# Editing a minibinder against a DUF7782 domain

The target is a DUF7782 domain-containing protein from Mycobacteriales.

Target sequence: MIEEITGAGEEITGPEAQAFLTRRRYLRETSDAELLDKRLSVAPVMLEEHSLPGEEGWQQVGSAVRRPGGPAAVLGVDEVSRALLAGCRGQVPLQTLIELLAGFHGVDPDALATAALPVVREAIGRGILYEAN

Starting binder: LSSEFVELFRRFLDVLEAALKNSRFEEEEDEDGGRRRRYPLWFDPKQEAQFLATMRRLYEAFRSR

A model of the two together, with the target as the first chain:
Amino acid sequence: MIEEITGAGEEITGPEAQAFLTRRRYLRETSDAELLDKRLSVAPVMLEEHSLPGEEGWQQVGSAVRRPGGPAAVLGVDEVSRALLAGCRGQVPLQTLIELLAGFHGVDPDALATAALPVVREAIGRGILYEAN
Amino acid sequence: LSSEFVELFRRFLDVLEAALKNSRFEEEEDEDGGRRRRYPLWFDPKQEAQFLATMRRLYEAFRSR
């Protein structure tokens, strides 16, 4: 469950609910083109790496980014998404980061943007990314 | 995108990731025998300044064609 949803949980406070609604409104009002032009910053979050024992030692099987304060602020990430989030430091437009990562991975920048934008929107909704300025 | 650019960006991300993982982490063992390690994605001010300076150099070189 995103279990700790507004209105259902004892853990949702007035300020926390307001922050959630504010982020949701921002996402509704911000187009993909506008978002690509934004300078985004990662909040104080933890990178969590999950490994299982294998025949040759630990094998990483998953990654997530976690904001302190509850399970609703967890976002599963892959290698590219992790790098994108780590690069969000309020210094360059999101599009620039996507183009750099696409070049690094040898993929079409437009294809990477299409894949990355839903991840970025979810990160904003979970309070993991925010607009710098 | 020039290959020098992409290589510098990759090396920067590798250094960043290594610094995060070496600086501090928490470790938790799962009931299933797995493990979870947690690293902050934020830096002290000196590390942040170095990260931002590198990002700026990469961005300026990228803009220059």

All structures and binding changes here are computed predictions, not measurements.

## Round 1

Q: Binder loop residues Leu1 and Trp42 touch target Gly103 and Pro44, respectively. Is Leu1Met+Trp42Glu predicted to gain or lose affinity?

A: Neither, so the starting binder remains the parent, the best design so far. Neither new residue keeps a steady contact, suggesting these loop contacts contribute little.

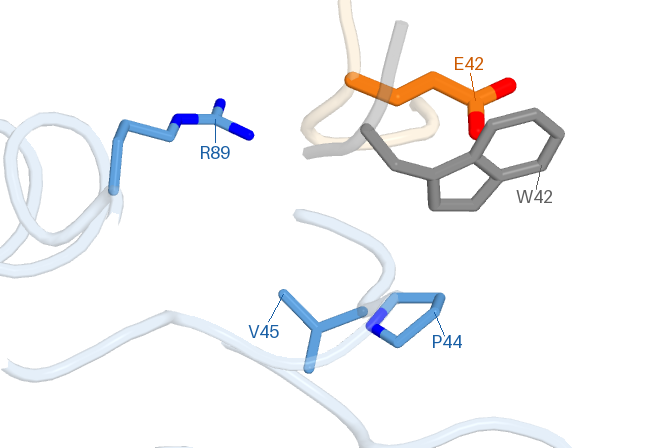
Trp42Glu near target Pro44, Val45 and Arg89, with the old side chain gray, the new orange and target residues blue. Dashes in these pictures mark polar contacts in a single prediction; the description keeps to bonds found in a majority of the models.

## Round 2

Q: Binder Glu29, in strand 1, has no steady contact. In helix 2, Met55 grazes target Gly87, Val92 and Leu97, and Tyr59 meets target Val92 and Thr96. What does Glu29Ile+Met55Gln+Tyr59Val do to engagement?

A: Engagement is probably stronger, and this becomes the parent. Ile29 brushes target Trp58, Val59 keeps Thr96, and Gln55 hydrogen-bonds to the target's Gly87 backbone. That bond, unavailable to methionine's side chain, may help, though no edit is isolated.

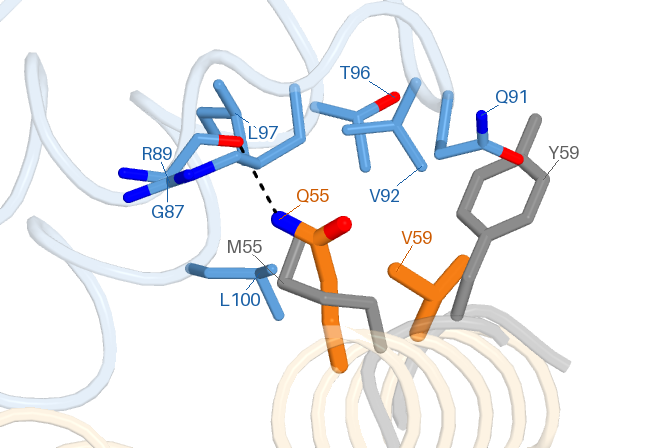
Met55Gln+Tyr59Val near target Gly87, Val92 and Thr96.

## Round 3

Q: Binder Leu13 (helix 1) touches target Phe104, Leu41 (strand 2) pairs with target Val45, and Gln55 bonds to target Gly87. Would Leu13Gly+Leu41Glu+Gln55Phe bind better or worse?

A: Worse, the prediction suggests, so the parent stays. No reliable pose emerges, leaving the cause uncertain. Glycine may destabilize the helix, glutamate brings charge to a nonpolar site, and phenylalanine cannot make glutamine's bond.

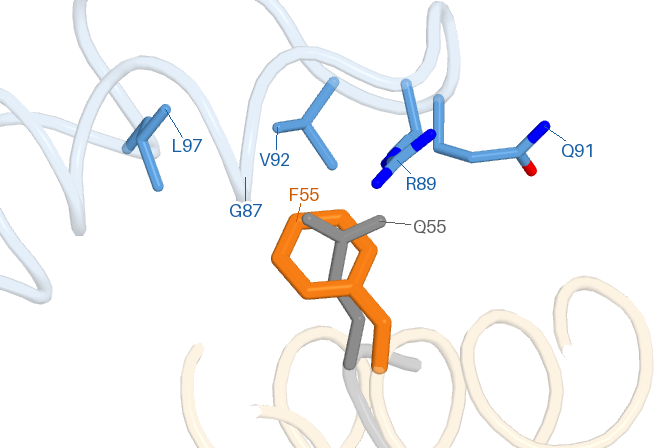
Gln55Phe near target Gly87 and Val92.

## Round 4

Q: Binder Arg37 (strand 2) pairs with target Glu49. In helix 2, Glu48 salt-bridges target Arg89, which Leu52 also touches. Does Arg37Ala+Glu48Leu+Leu52Arg damage binding?

A: It does; predicted binding suffers greatly, and the edits are dropped. The pose is too uncertain to read, but removing an acid and adding a positive charge beside target Arg89 plausibly causes repulsion.

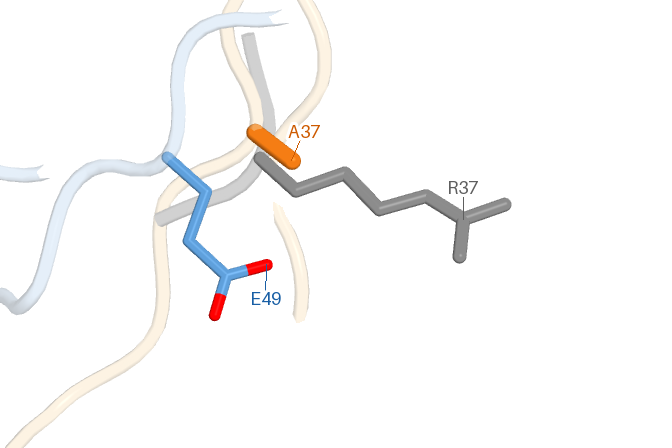
Arg37Ala near target Glu49.

## Round 5

Q: Binder Leu1 touches target Gly103, and Arg37 pairs with target Glu49. Binder Arg38 meets target Met46, salt-bridges Glu48 and sits near the like-charged Arg66. Does Leu1Thr+Arg37Lys+Arg38Phe cost any binding?

A: No, predicted binding holds, and the parent stays. Thr1 loses contact, Lys37 keeps the backbone pairing, and Phe38 covers target Met46 and Glu48. Losing both an attraction and a repulsion may even out.

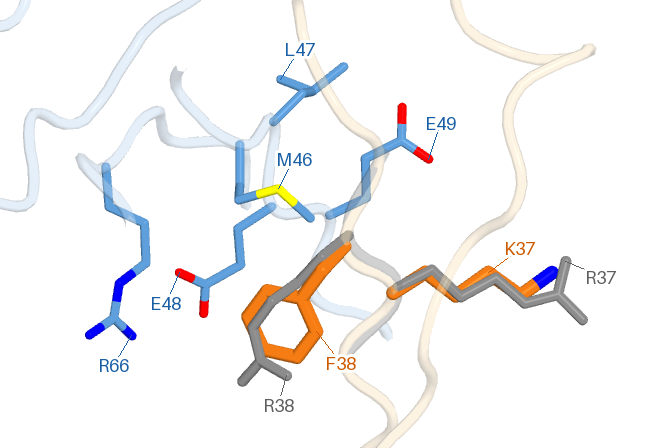
Arg38Phe+Arg37Lys near target Met46, Glu48, Glu49 and Arg66.

## Round 6

Q: Binder Val6 (helix 1) grazes target Phe104, while Leu41 pairs with and rests against target Val45. Does Val6Phe+Leu41Phe gain or lose affinity?

A: It gains predicted affinity and becomes the parent. Phe6 settles against target Phe104. Phe41 keeps the pairing and also reaches target Val42, Val65, Arg82, Leu85 and Ala86. Both rings probably bury more nonpolar surface, so they share the credit.

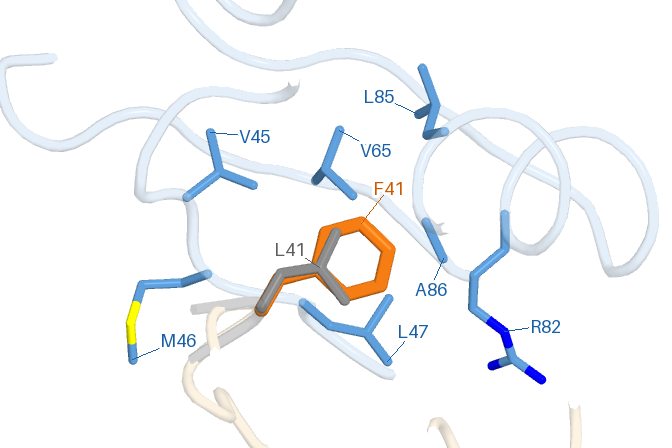
Leu41Phe among target Val45, Val65, Arg82, Leu85 and Ala86.

## Round 7

Q: Binder Arg35 (strand 2) pairs with target Ser51 and touches Trp58. Binder Val59 meets target Val92 and Thr96. What follows for engagement after Arg35Thr+Val59Tyr?

A: Engagement is probably much weaker, and the parent stays. Thr35 keeps its contacts and Tyr59 adds target Pro93, but binder Phe5 loses target Gly103 and Phe104. The bulky tyrosine may shift the helices, though the contacts do not settle this.

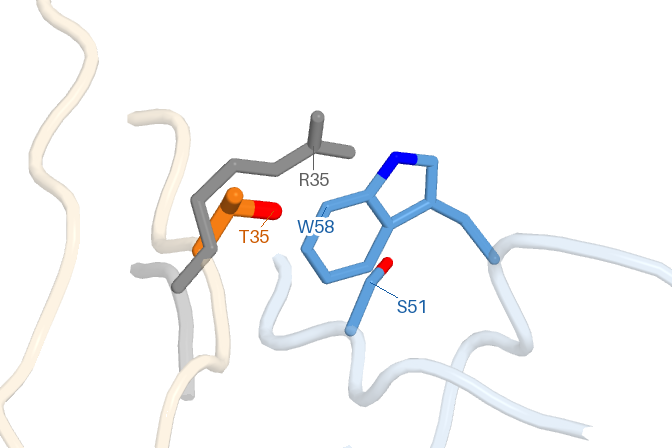
Arg35Thr near target Ser51 and Trp58.

## Round 8

Q: In helix 1, binder Phe9 touches target Leu100, Leu101 and Phe104, and Leu16 touches target Ala86. In helix 2, Phe51 meets target Ala86 and Arg89. Would Phe9Met+Leu16Val+Phe51Met bind better or worse?

A: Better, according to the prediction, making this the parent. Met9 and Val16 keep their partners, and Met51 keeps Arg89. Binder Phe12 gains target Ala86, and Leu20 gains target Leu47. Slimmer side chains may let their neighbors fit more closely.

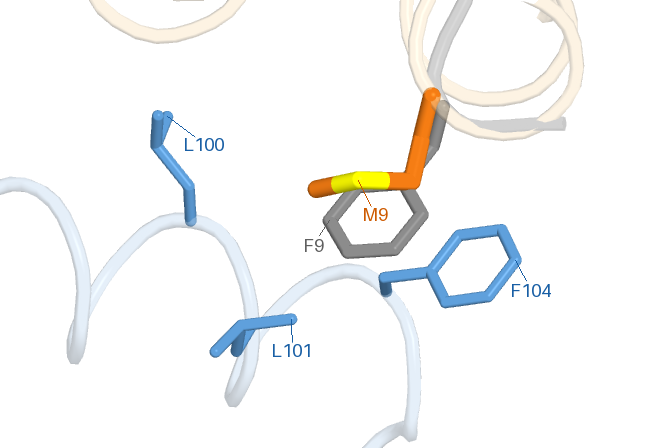
Phe9Met against target Leu100, Leu101 and Phe104.

## Round 9

Q: Binder Leu1 touches target Gly103, and Arg38 salt-bridges target Glu48 near Arg66. Does Leu1Pro+Arg38Glu damage binding?

A: It doesn't; predicted binding is stable, and the parent stays. Pro1 keeps its contact. Glu38 bridges target Arg66 but lies near target Glu48, whose bridge to binder Arg36 disappears. Between opposite charges, neither sign seems preferred.

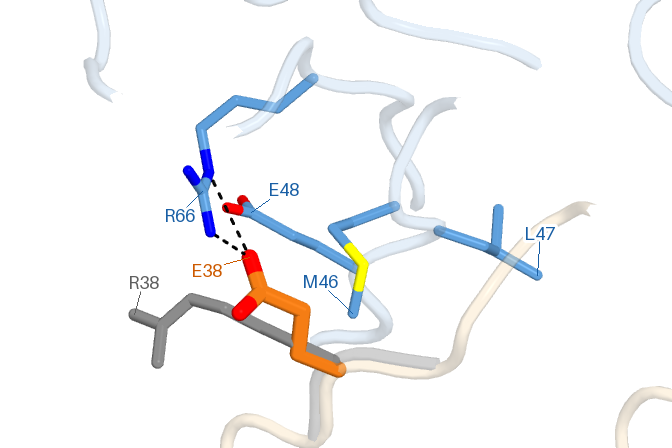
Arg38Glu near target Glu48 and Arg66.

## Round 10

Q: Binder Leu13 touches target Phe104, loop residue Phe43 touches target Arg89, and Phe62 (helix 2) meets target Glu99 and Leu100. Does Leu13Tyr+Phe43Leu+Phe62Tyr cost any binding?

A: No, predicted binding is level, and the edits are not kept. Leu43 and Tyr62 retain their partners. Tyr13 adds target Ala83, Leu101 and a hydrogen bond to His105, so extra contacts need not bring a gain.

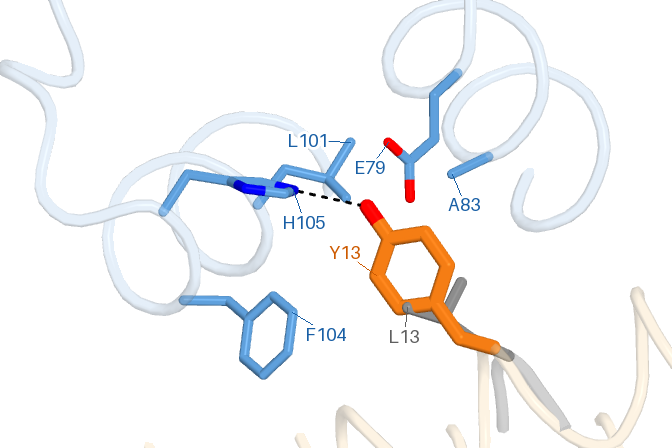
Leu13Tyr near target Ala83, Leu101, Phe104 and His105.

## Round 11

Q: Along strand 2, binder Arg35 meets target Ser51 and Trp58, Arg38 bridges target Glu48, and Tyr39 pairs with target Leu47 and touches Glu49. Does Arg35Tyr+Arg38Phe+Tyr39Thr gain or lose affinity?

A: Neither is predicted, so the parent stays. Tyr35 lies against target Ser51 and Trp58, Phe38 touches Glu48 without a bridge, and Thr39 loses Glu49. The backbone pairing survives, which probably explains the tolerance.

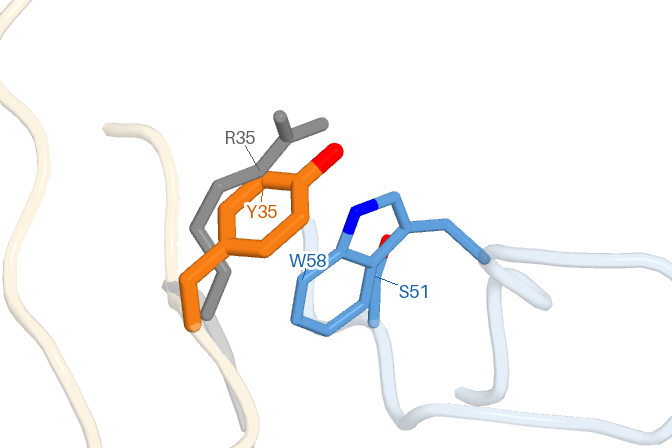
Arg35Tyr near target Ser51 and Trp58.

## Round 12

Q: Binder Gln55 bonds to target Gly87 and touches Val92, while Phe62 meets target Glu99 and Leu100. How does engagement respond to Gln55His+Phe62Leu?

A: It is probably far weaker, and the parent stays. His55 touches target Val92 and Leu97 but lacks the hydrogen bond, and Leu62 keeps only Leu100. Either loss could loosen helix 2.

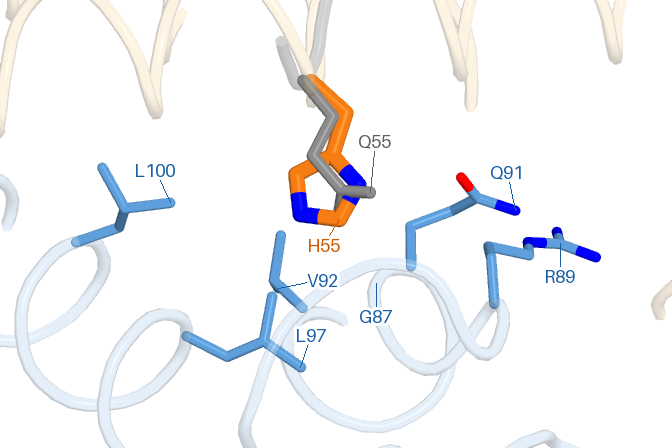
Gln55His near target Gly87, Val92 and Leu97.

## Round 13

Q: Binder Glu26 (strand 1) has no steady contact, and Tyr39 meets target Leu47 and Glu49. Binder Phe41 reaches target Val45, Leu47, Arg82, Leu85 and Ala86. Would Glu26Thr+Tyr39Ile+Phe41Met bind better or worse?

A: Much worse in the model, so the edits are dropped. Thr26 stays free and Ile39 keeps both partners, but Met41 loses the target's helix residues Arg82, Leu85 and Ala86. An underfilled pocket is the likeliest cause.

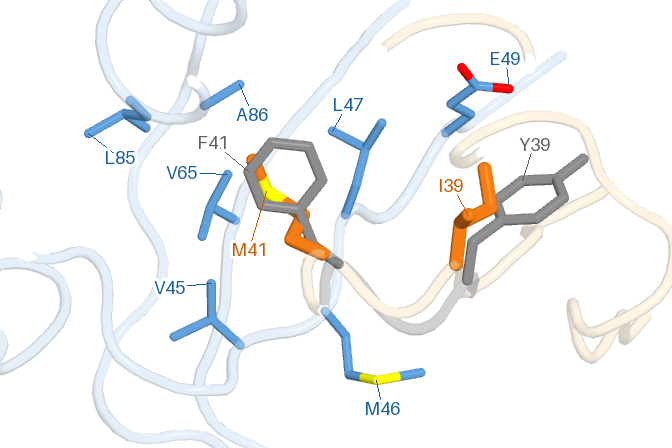
Phe41Met+Tyr39Ile near target Val45, Leu47, Glu49 and Ala86.

## Round 14

Q: Binder Phe41 fills that same pocket, Val59 touches target Val92, and Arg63 (helix 2) has no steady contact. Does Phe41Lys+Val59Leu+Arg63Ser damage binding?

A: It does; predicted binding falls sharply, and the parent stays. Lys41 only grazes target Val45 and loses the backbone pairing, Leu59 brushes target Thr96, and Ser63 stays free. A charge probably suits this largely nonpolar pocket poorly.

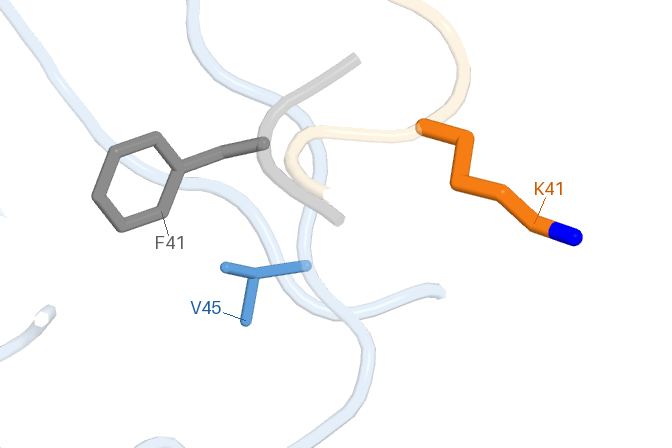
Phe41Lys near target Val45, with the old binder laid onto the new pose.

## Round 15

Q: Binder Phe43 rests against target Arg89, and Arg63 has no steady partner. Does Phe43Met+Arg63His cost any binding?

A: Yes, predicted binding weakens, and the parent stays. His63 remains free, Met43 only skims target Arg89, and binder Glu48 loses its bridge to that arginine. Since leucine at 43 was tolerated, snug contact may matter more than a ring.

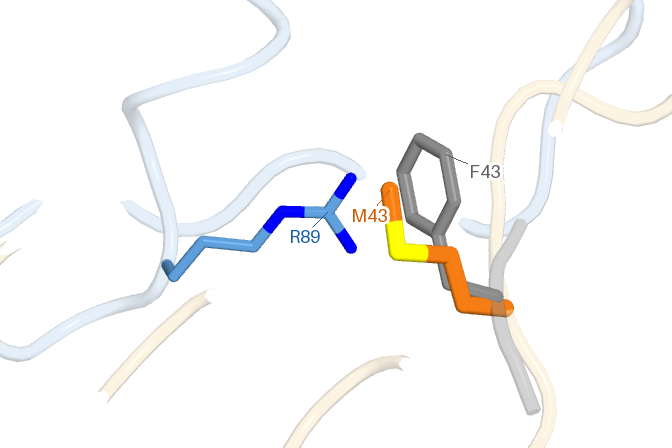
Phe43Met near target Arg89.

## Round 16

Q: Binder Arg36 (strand 2) touches target His50 and salt-bridges Glu48, while Phe62 meets target Glu99 and Leu100. Does Arg36Ile+Phe62Tyr gain or lose affinity?

A: It gains predicted affinity and becomes the parent. Both residues keep their neighbors, though the bridge goes, and binder Tyr39 gains a hydrogen bond to target Glu49. Strand-favoring isoleucine may steady the pairing. Tyr62 also appeared in neutral round 10, which hints at Ile36 without isolating it.

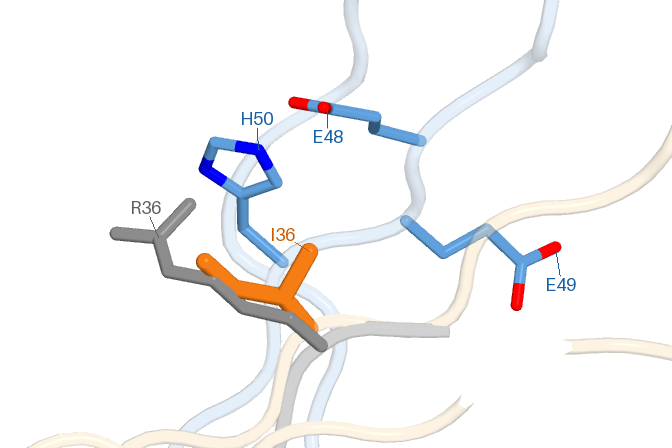
Arg36Ile near target Glu48 and His50.

## Round 17

Q: In helix 1, binder Phe12 touches target Ala86 and Gly87, and Leu20 touches target Leu47 and Arg82. Binder Tyr39 hydrogen-bonds to target Glu49. What does Phe12Ile+Leu20Val+Tyr39Phe mean for engagement?

A: Probably much weaker engagement, so the parent stays. Ile12 loses contact, Val20 keeps only Leu47, and Phe39 lacks the hydroxyl's bond. Since threonine at 39 was tolerated, the shrunken helix residues are likelier causes.

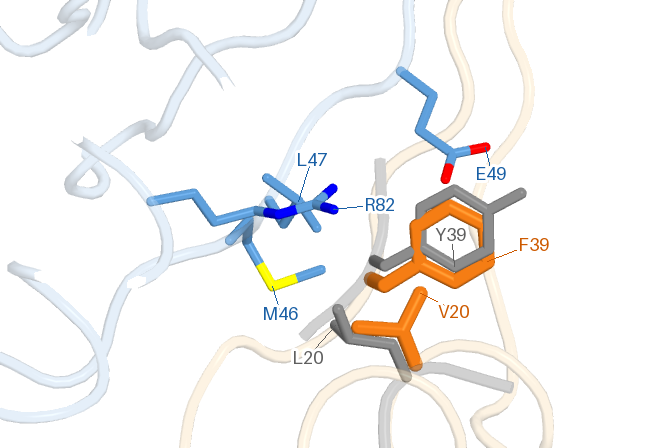
Tyr39Phe+Leu20Val near target Leu47, Glu49 and Arg82.

## Round 18

Q: Binder Leu1 touches target Gly103, Phe5 (helix 1) meets target Leu100 and Phe104, and Leu20 meets target Leu47 and Arg82. Would Leu1Val+Phe5Tyr+Leu20Glu bind better or worse?

A: Far worse, by prediction, and the parent stays. Val1 grazes Gly103, and Tyr5 bonds to the target backbone at Leu100 and Phe104. Glu20 bridges target Arg82 but sits against Leu47 and near the like-charged Glu49. Burying polar groups may cost more than the new bonds repay.

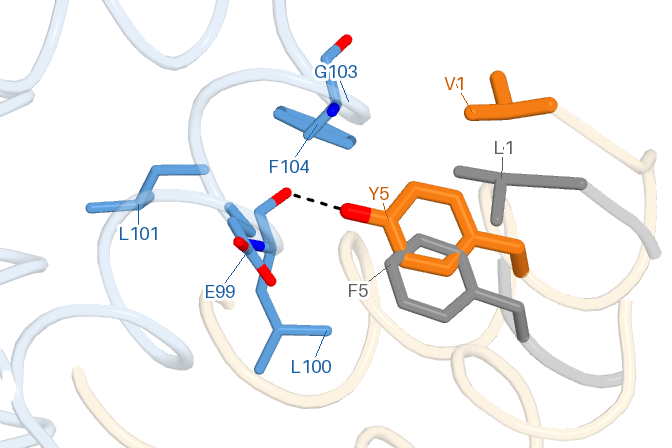
Phe5Tyr+Leu1Val near target Leu100, Gly103 and Phe104.

## What this target wants

The best design comes from round 16 and carries the edits of rounds 2, 6, 8 and 16. It is predicted to bind far better than the start, with a confidently modelled interface.

Final binder: LSSEFFELMRRFLDVVEAALKNSRFEEEIDEDGGRIRRYPFWFDPKQEAQMLATQRRLVEAYRSR

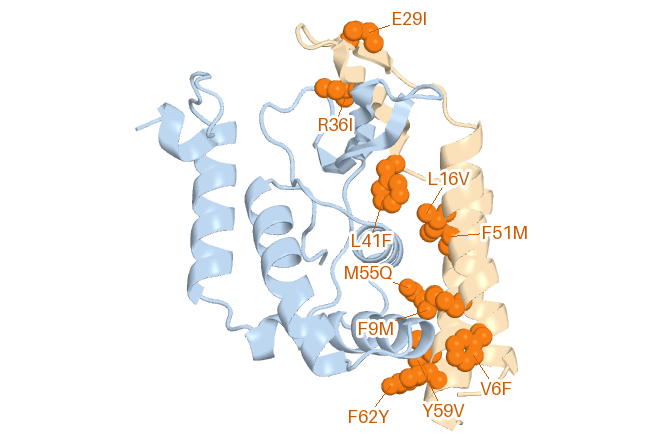
The final complex, with the target pale blue, the binder pale orange and side chains changed from the start as orange spheres.

The predictions favor a binder strand, residues 35 to 41, paired with the target backbone from Val45 to Ser51. It is anchored by Phe41, which reaches target Arg82 and Ala86. Isoleucine suits binder position 36, while 38 accepts either charge or a ring.

On helix 1, they favor nonpolar side chains: Phe5, Phe6 and Met9 around target Phe104, Phe12 and Val16 against target Ala86, and Leu20 against target Leu47. On helix 2, they favor Gln55 bonding to target Gly87, a small Val59 and an aromatic residue at 62. Binder Phe43, Glu48, Met51 and Leu52 surround target Arg89.

Because edits came in groups, the warnings are inferences. The predictions disfavor smaller or charged residues at binder positions 20 and 41, shrinking 12, enlarging 59, losing the hydrogen bond at 55, and placing positive charge beside target Arg89.